Side-chain variants of a minibinder against Cas2

The starting design was an 81-residue minibinder, modelled with a strand and a helix lying against the beta sheet of the CRISPR-associated endoribonuclease Cas2. All structures and outcomes were computed rather than measured, with each mutation's effect inferred from a model's assessment of the interface.

Target sequence: MFIILVYDVGEKRVAKVLKICRKYLTWVQNSVLEGEISAANFKKLKLELKRVIDEDEDSVIFYILRTTKYSERQSMGIKKGGDELFI

Starting binder sequence: LGIIAELIREAEEAYRKARRGELSPEEMERLLRRFRRVMRSYGVEVVELFEEPPKPPRRAHLLRVIIRFLKLLYARYKAGQ

In silico complex, binder last:
Amino acid sequence: MFIILVYDVGEKRVAKVLKICRKYLTWVQNSVLEGEISAANFKKLKLELKRVIDEDEDSVIFYILRTTKYSERQSMGIKKGGDELFI
Amino acid sequence: LGIIAELIREAEEAYRKARRGELSPEEMERLLRRFRRVMRSYGVEVVELFEEPPKPPRRAHLLRVIIRFLKLLYARYKAGQ
């Protein structure tokens, strides 16, 4: 599955959060990463982040692209840029 | 695309209210439901790291993340035209 991760985390934790995210995803821009990930690795990513994130000060949201058709992905404009892995 | 722009404006207003302590839990919940519904219509599922509803202090942080994503999506769509 392909996901986009957006975060807003405190300066004390941002380096560690980014290091964890880069193990699974490609950096796009500040606070944004994306890439293809398995369900097993997505679960591991979430668990690793939960250990570092401050629930009261930090926010992380995952956007899962569940389209099974390229036309739906095209209508969102997400295919451009670093997403060269059209199957 | 008009729906994404509209949602950005709504989220930005909610963000300003949240910073002033004026965003009610009901307003936040309505915005989140609409956000998820609009994202689902684009084939996007929204997953938060924690399942709990955001407490008042966290609402502004969560809205900033939502706004950042919506602006990213809008910009990529325009660039694809």

The binder's strand and its flanking residues, from Gly43 to Leu49, made backbone hydrogen bonds with target Val60, Phe62, Ile64 and Arg66. Its third helix laid Val65 and Phe69 over target Ile4, Val6, Ile61 and Tyr63, while its arginines reached target Asp8 and Glu34. This design served as the current lead until a variant outranked it.

The first design changed binder Arg76, which formed a salt bridge with target Glu34, to Asn. The calculation had no preference, and arginine stayed. Asn76 only grazed target Ser75, suggesting that the bridge contributed little.

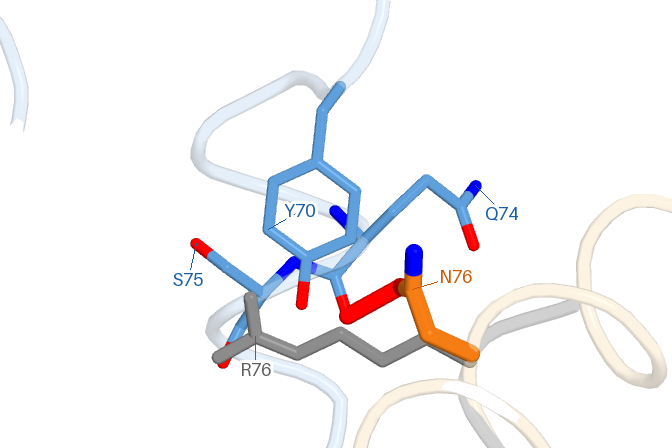
Arg76 to Asn near target Tyr70, Gln74 and Ser75, with the old binder laid onto the new pose, the old side chain gray, the new orange and target residues blue. In every panel, a dashed line is a polar contact in that particular model; the text counts only contacts that most of the models share.

Binder Arg64, salt-bridged to target Asp8 from the third helix, was changed to Lys. Expected binding was about the same, so the current lead stood. Lysine lay against Asp8 and preserved the bridge, which either positive group could apparently supply.

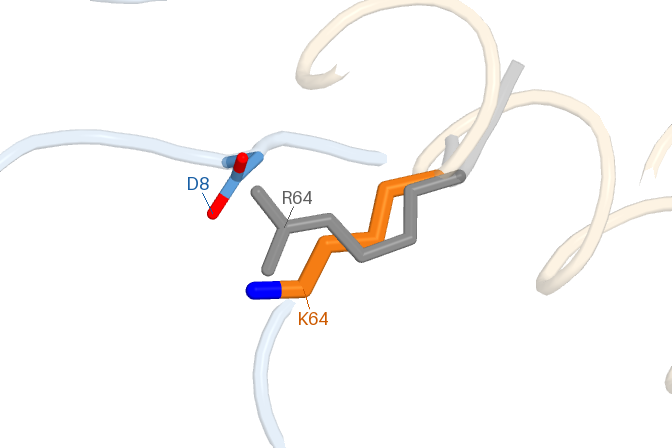
Arg64 to Lys beside target Asp8.

Binder Tyr77, resting on target Ser75 and Met76, was mutated to Glu. By the model, this design was about as likely to bind, and it was not adopted. Glu77 hydrogen-bonded to target Tyr70, perhaps offsetting the lost aromatic packing.

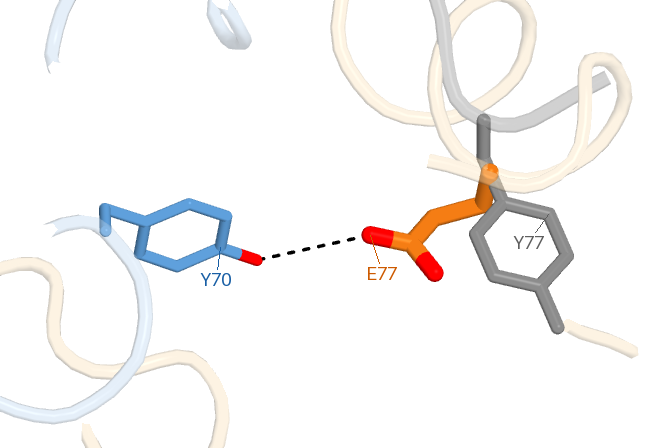
Tyr77 to Glu near target Tyr70, with the old binder laid onto the new pose.

Two binder strand mutations came together, Val46 to Tyr and Val47 to Phe. Val46 had touched target Tyr63, and Val47 target Phe62 and Ile64. The calculation disfavored the pair, and both valines stayed. Tyr46 added contact with target Ile61, while Phe47 kept its backbone bond to Phe62 but stopped packing against it. The rings may have been too bulky for the paired strands, though neither was tested alone.

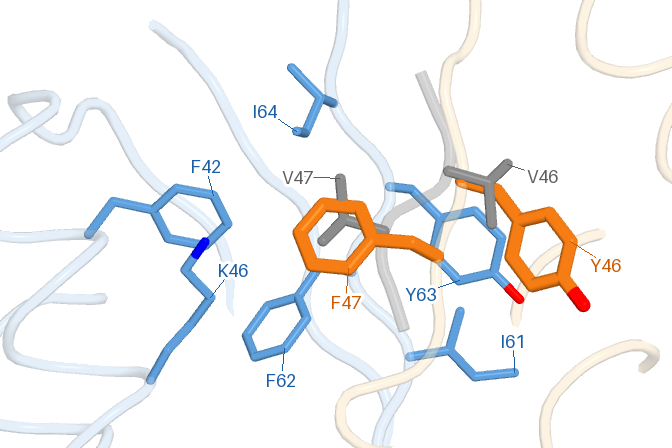
Val46 to Tyr and Val47 to Phe, with target residues including Ile61, Phe62, Tyr63 and Ile64.

In a binder loop, Lys55, which just brushed target Asp56, was changed to Arg. Predicted binding held level, and lysine was retained. Arginine made the same marginal contact, as might be expected of a swap that conserved charge at the rim of the interface.

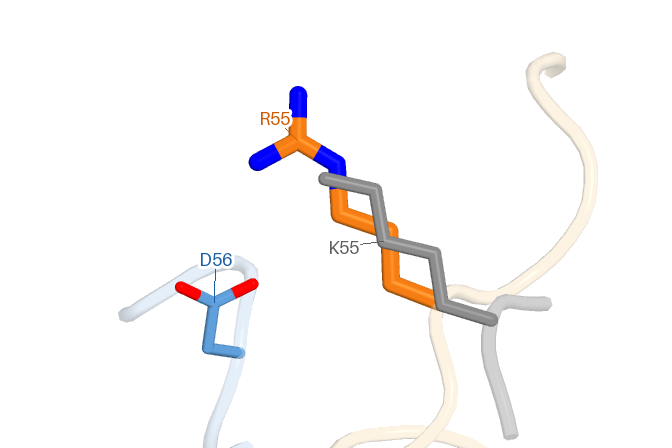
Lys55 to Arg near target Asp56.

Val44 to Ile altered a binder strand residue that lay against target Tyr63, Leu65 and Met76. This design was favored by the calculation and became the current lead. Ile44 touched Tyr63 and Leu65 and gained no new partner. Its extra carbon may have filled the hydrophobic space better, but the contacts alone did not explain the gain.

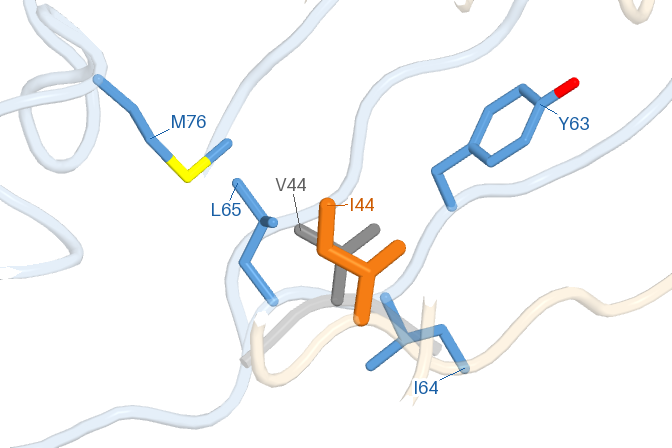
Val44 to Ile among target Tyr63, Ile64, Leu65 and Met76.

The next design combined binder Gly43 to Trp with Phe69 to Leu. The glycine had shared a backbone hydrogen bond with target Arg66, and the phenylalanine had covered target Ile4, Val6 and Tyr63. By the model, the result was far less likely to bind, and it was dropped. The binder could not be placed reliably on the target. Tryptophan may have strained the loop, or leucine left a gap, but their effects could not be separated.

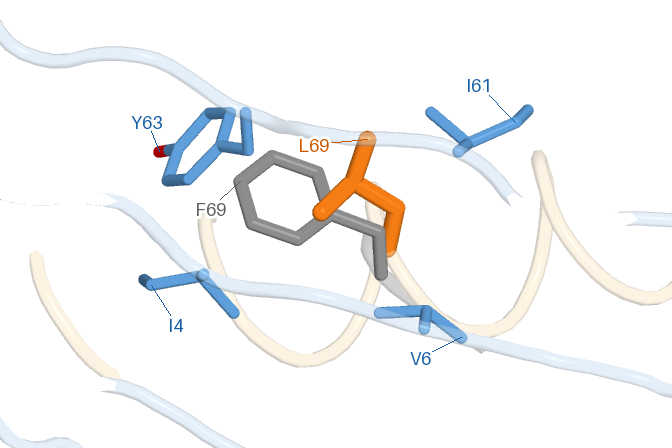
Phe69 to Leu with target Ile4, Val6, Ile61 and Tyr63.

Binder Ala75, which had no consistent contact with the target, was changed to Gly. The calculation was indifferent, and alanine remained. Glycine found no steady partner either, consistent with a position outside the interface.

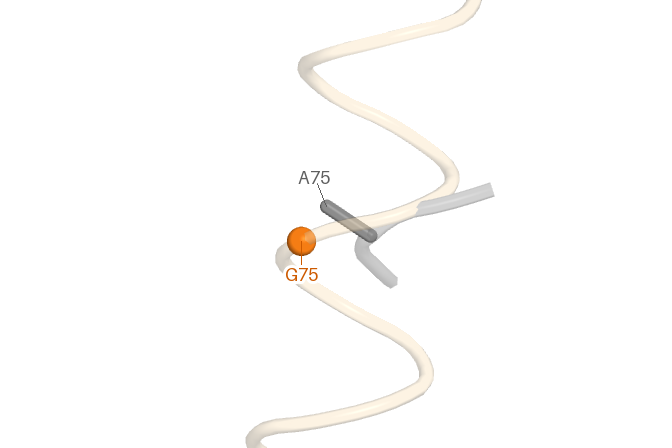
Ala75 to Gly, with no target residue near enough to be drawn.

Binder Phe69, over target Ile4, Val6 and Tyr63, was then changed to Met. This design was expected to be a weaker binder and was set aside. Methionine reached target Val6, Ile61 and Tyr63 but lost Ile4. A flexible chain probably covered this hydrophobic patch less well than a broad, rigid ring.

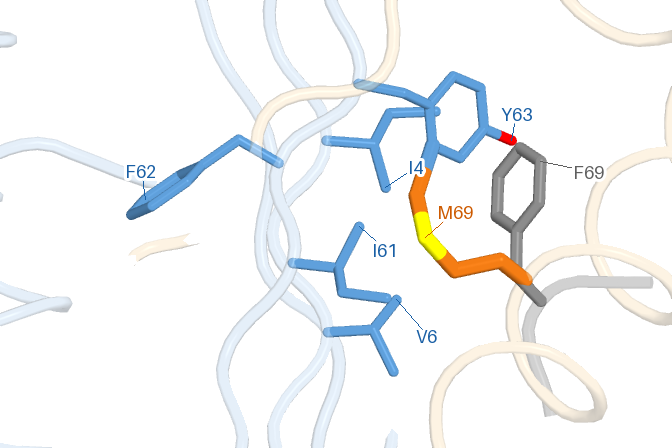
Phe69 to Met over target Ile4, Val6, Ile61, Phe62 and Tyr63.

Leu62 to Val shortened a binder helix residue that touched target Ile61 and made a backbone hydrogen bond to target Ser59. The model judged it more likely to bind, and it joined Ile44 in the current lead. Val62 only skimmed those two residues, but binder Glu48 now lay against Ile61, and binder Glu52 was no longer close to the like-charged target Glu55. The smaller side chain may have let its surroundings settle more comfortably.

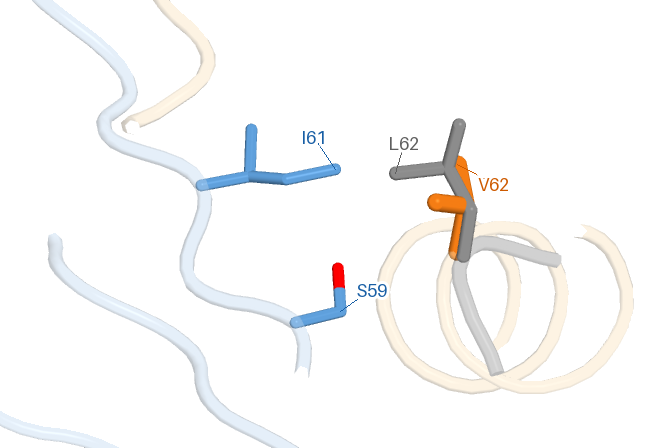
Leu62 to Val beside target Ser59 and Ile61.

Binder Glu48 to Asp and Phe50 to Ile were tried together. Glu48 had contacted target Ile61, and Phe50 target Lys50, Ile53 and Glu55. The calculation favored the pair, and both were carried forward. Asp48 still touched Ile61, Ile50 kept Ile53 and Glu55, and binder Arg58 gained a hydrogen bond to the backbone of target Asp58. Smaller side chains may have allowed a closer fit, though neither mutation could be credited alone.

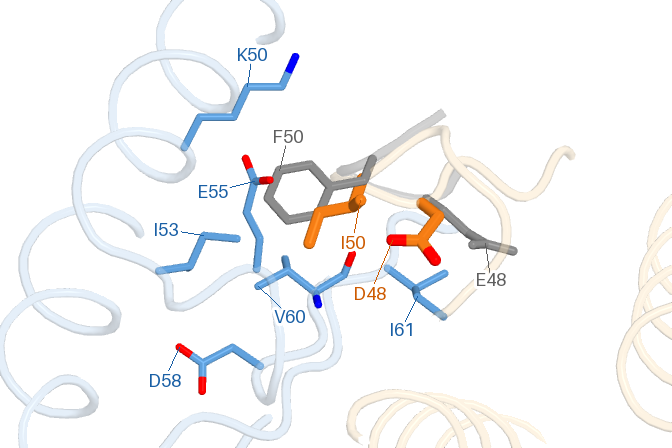
Glu48 to Asp and Phe50 to Ile, with target residues including Lys50, Ile53, Glu55, Asp58 and Ile61.

Binder Val65, surrounded by target Val6, Tyr7, Asp8, Ser59 and Ile61, was changed to Ile. Weaker binding was predicted, so valine stayed. Isoleucine kept the same neighbors, but binder Arg58 lost its contacts with target Asp56 and Asp58, bonding to Ser59 instead, and binder Arg68 stopped packing against target Ser31. Added bulk in a filled site probably nudged the helix.

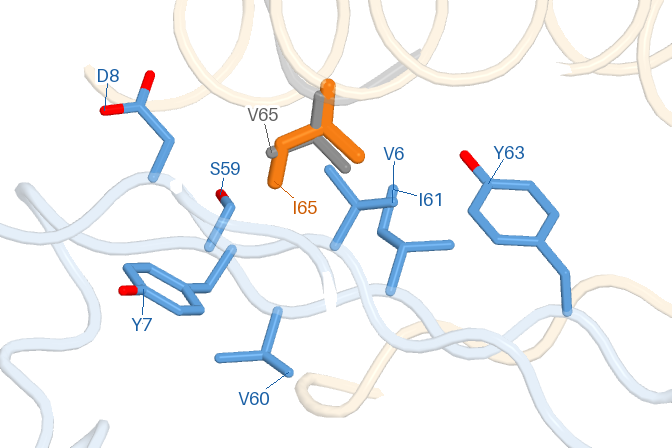
Val65 to Ile among target residues including Val6, Tyr7, Asp8, Ser59 and Ile61.

Arg68 to Lys replaced a binder residue that lay along target Val6 and Ser31 and hydrogen-bonded to the backbone of target Tyr7. The design was neither favored nor disfavored, leaving the current lead in place. Lysine kept the packing and bonded to the backbone of target Asn30, apparently an even exchange.

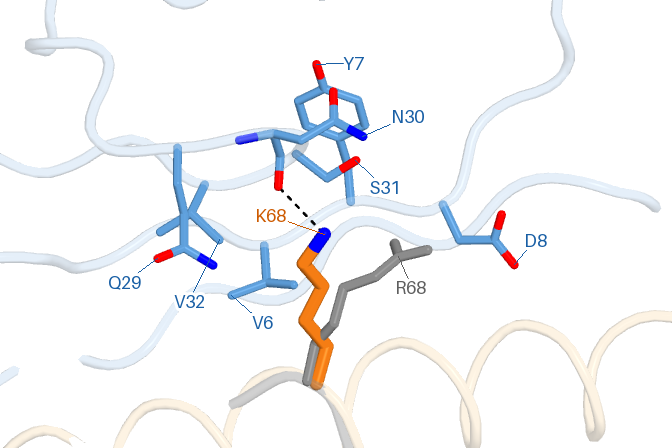
Arg68 to Lys near target residues including Val6, Tyr7, Asn30 and Ser31.

Binder Arg58, which touched target Asp56 and hydrogen-bonded to the backbone of target Asp58, was changed to Tyr. The model rated this design less likely to bind, and it was not kept. Tyr58 rested on Asp58 without that bond, and binder Asp48 lost contact with target Ile61. A neutral ring presumably suited this acidic loop less well than a positive hydrogen-bond donor.

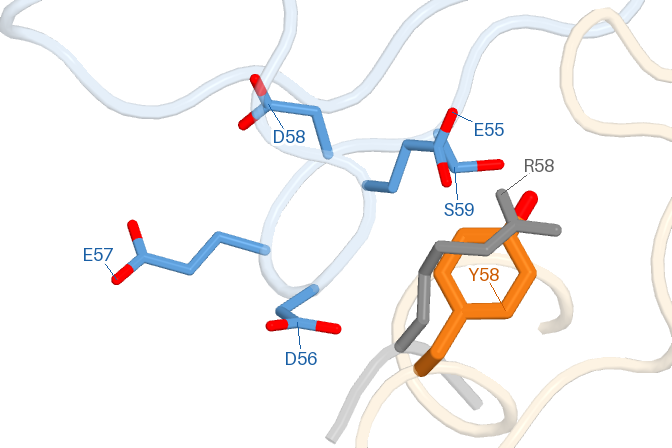
Arg58 to Tyr beside target Glu55, Asp56, Glu57, Asp58 and Ser59.

Binder Arg64 to Lys was tried again in the current lead, where the arginine both lay against target Asp8 and formed a salt bridge with it. Expected binding was again about level, and arginine stayed. Lysine preserved both interactions, suggesting that the exact shape of the positive group mattered little.

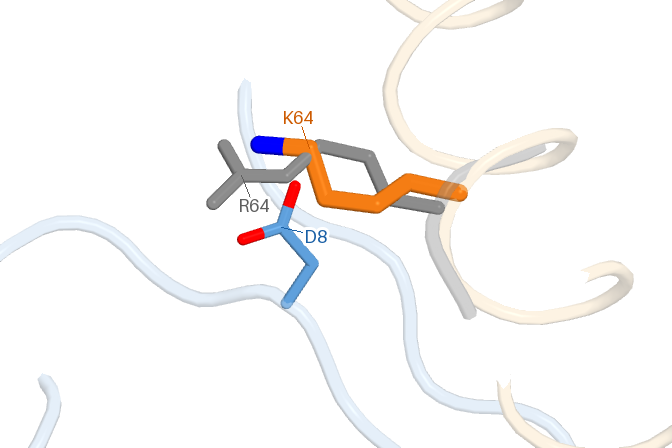
Arg64 to Lys with target Asp8.

Binder Val46, in contact with target Tyr63, was mutated to Trp. The calculation strongly disfavored it, and valine was retained. Tryptophan reached target Ile61 as well, but binder Glu45 stopped packing against target Ile64, and binder Arg58 lost its contacts with target Asp56 and Asp58. A large ring here probably disturbed the seating of the binder, which would also fit the earlier design containing Tyr46.

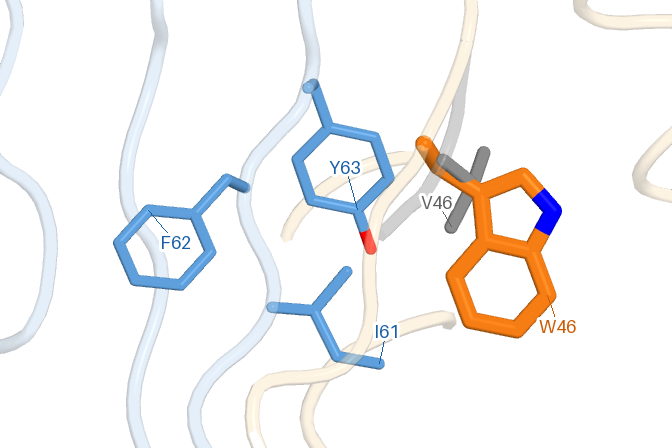
Val46 to Trp beside target Ile61, Phe62 and Tyr63.

In the binder's second helix, Phe35, which leaned on target Tyr63, was changed to His. This design was expected to be a stronger binder and became the current lead. Histidine kept the packing and added a hydrogen bond to Tyr63, so its polar ring was probably a better match for a partner with both a ring and a hydroxyl.

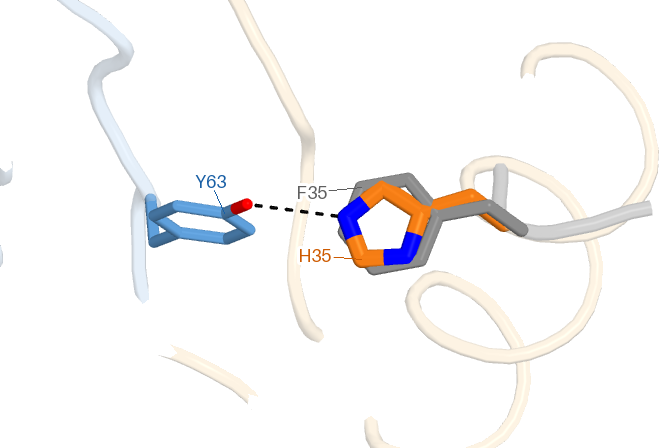
Phe35 to His beside target Tyr63.

That design was the best overall, carrying Phe35 to His, Val44 to Ile, Glu48 to Asp, Phe50 to Ile and Leu62 to Val. By the model it was far more likely to bind than the start, and its interface was predicted with confidence.

Final binder sequence: LGIIAELIREAEEAYRKARRGELSPEEMERLLRRHRRVMRSYGIEVVDLIEEPPKPPRRAHVLRVIIRFLKLLYARYKAGQ

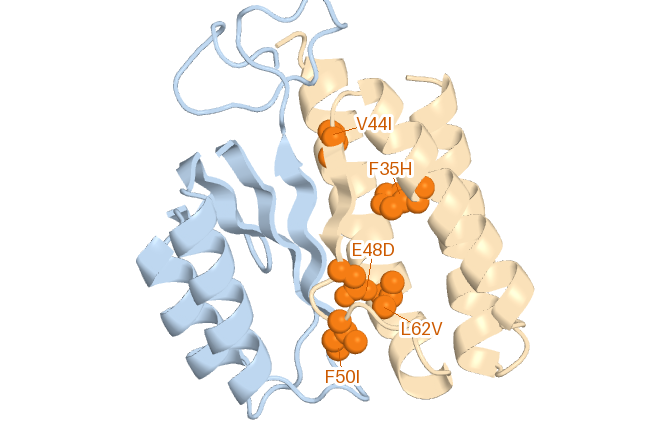
The final complex, with the target pale blue, the binder pale orange and side chains that differ from the start as orange spheres.

Against Cas2, the predictions favored a binder strand paired with target residues 60 to 66 and carrying compact, branched side chains: Ile44, Val46 and Val47. Binder Leu49, never varied, packed broadly just beyond it. On the third helix they favored valine at 62 and 65, phenylalanine at 69 over the hydrophobic sheet, and arginine at 58 against the acidic loop. They also favored histidine at 35 beside target Tyr63, and Asp48 with Ile50 as a pair. Either lysine or arginine served at binder positions 55, 64 and 68, and positions 75 to 77 tolerated the mutations tried. The changes to avoid, by the calculation, were large rings in the middle of the strand, extra bulk at 65, tyrosine at 58, methionine at 69, and Trp43 combined with Leu69.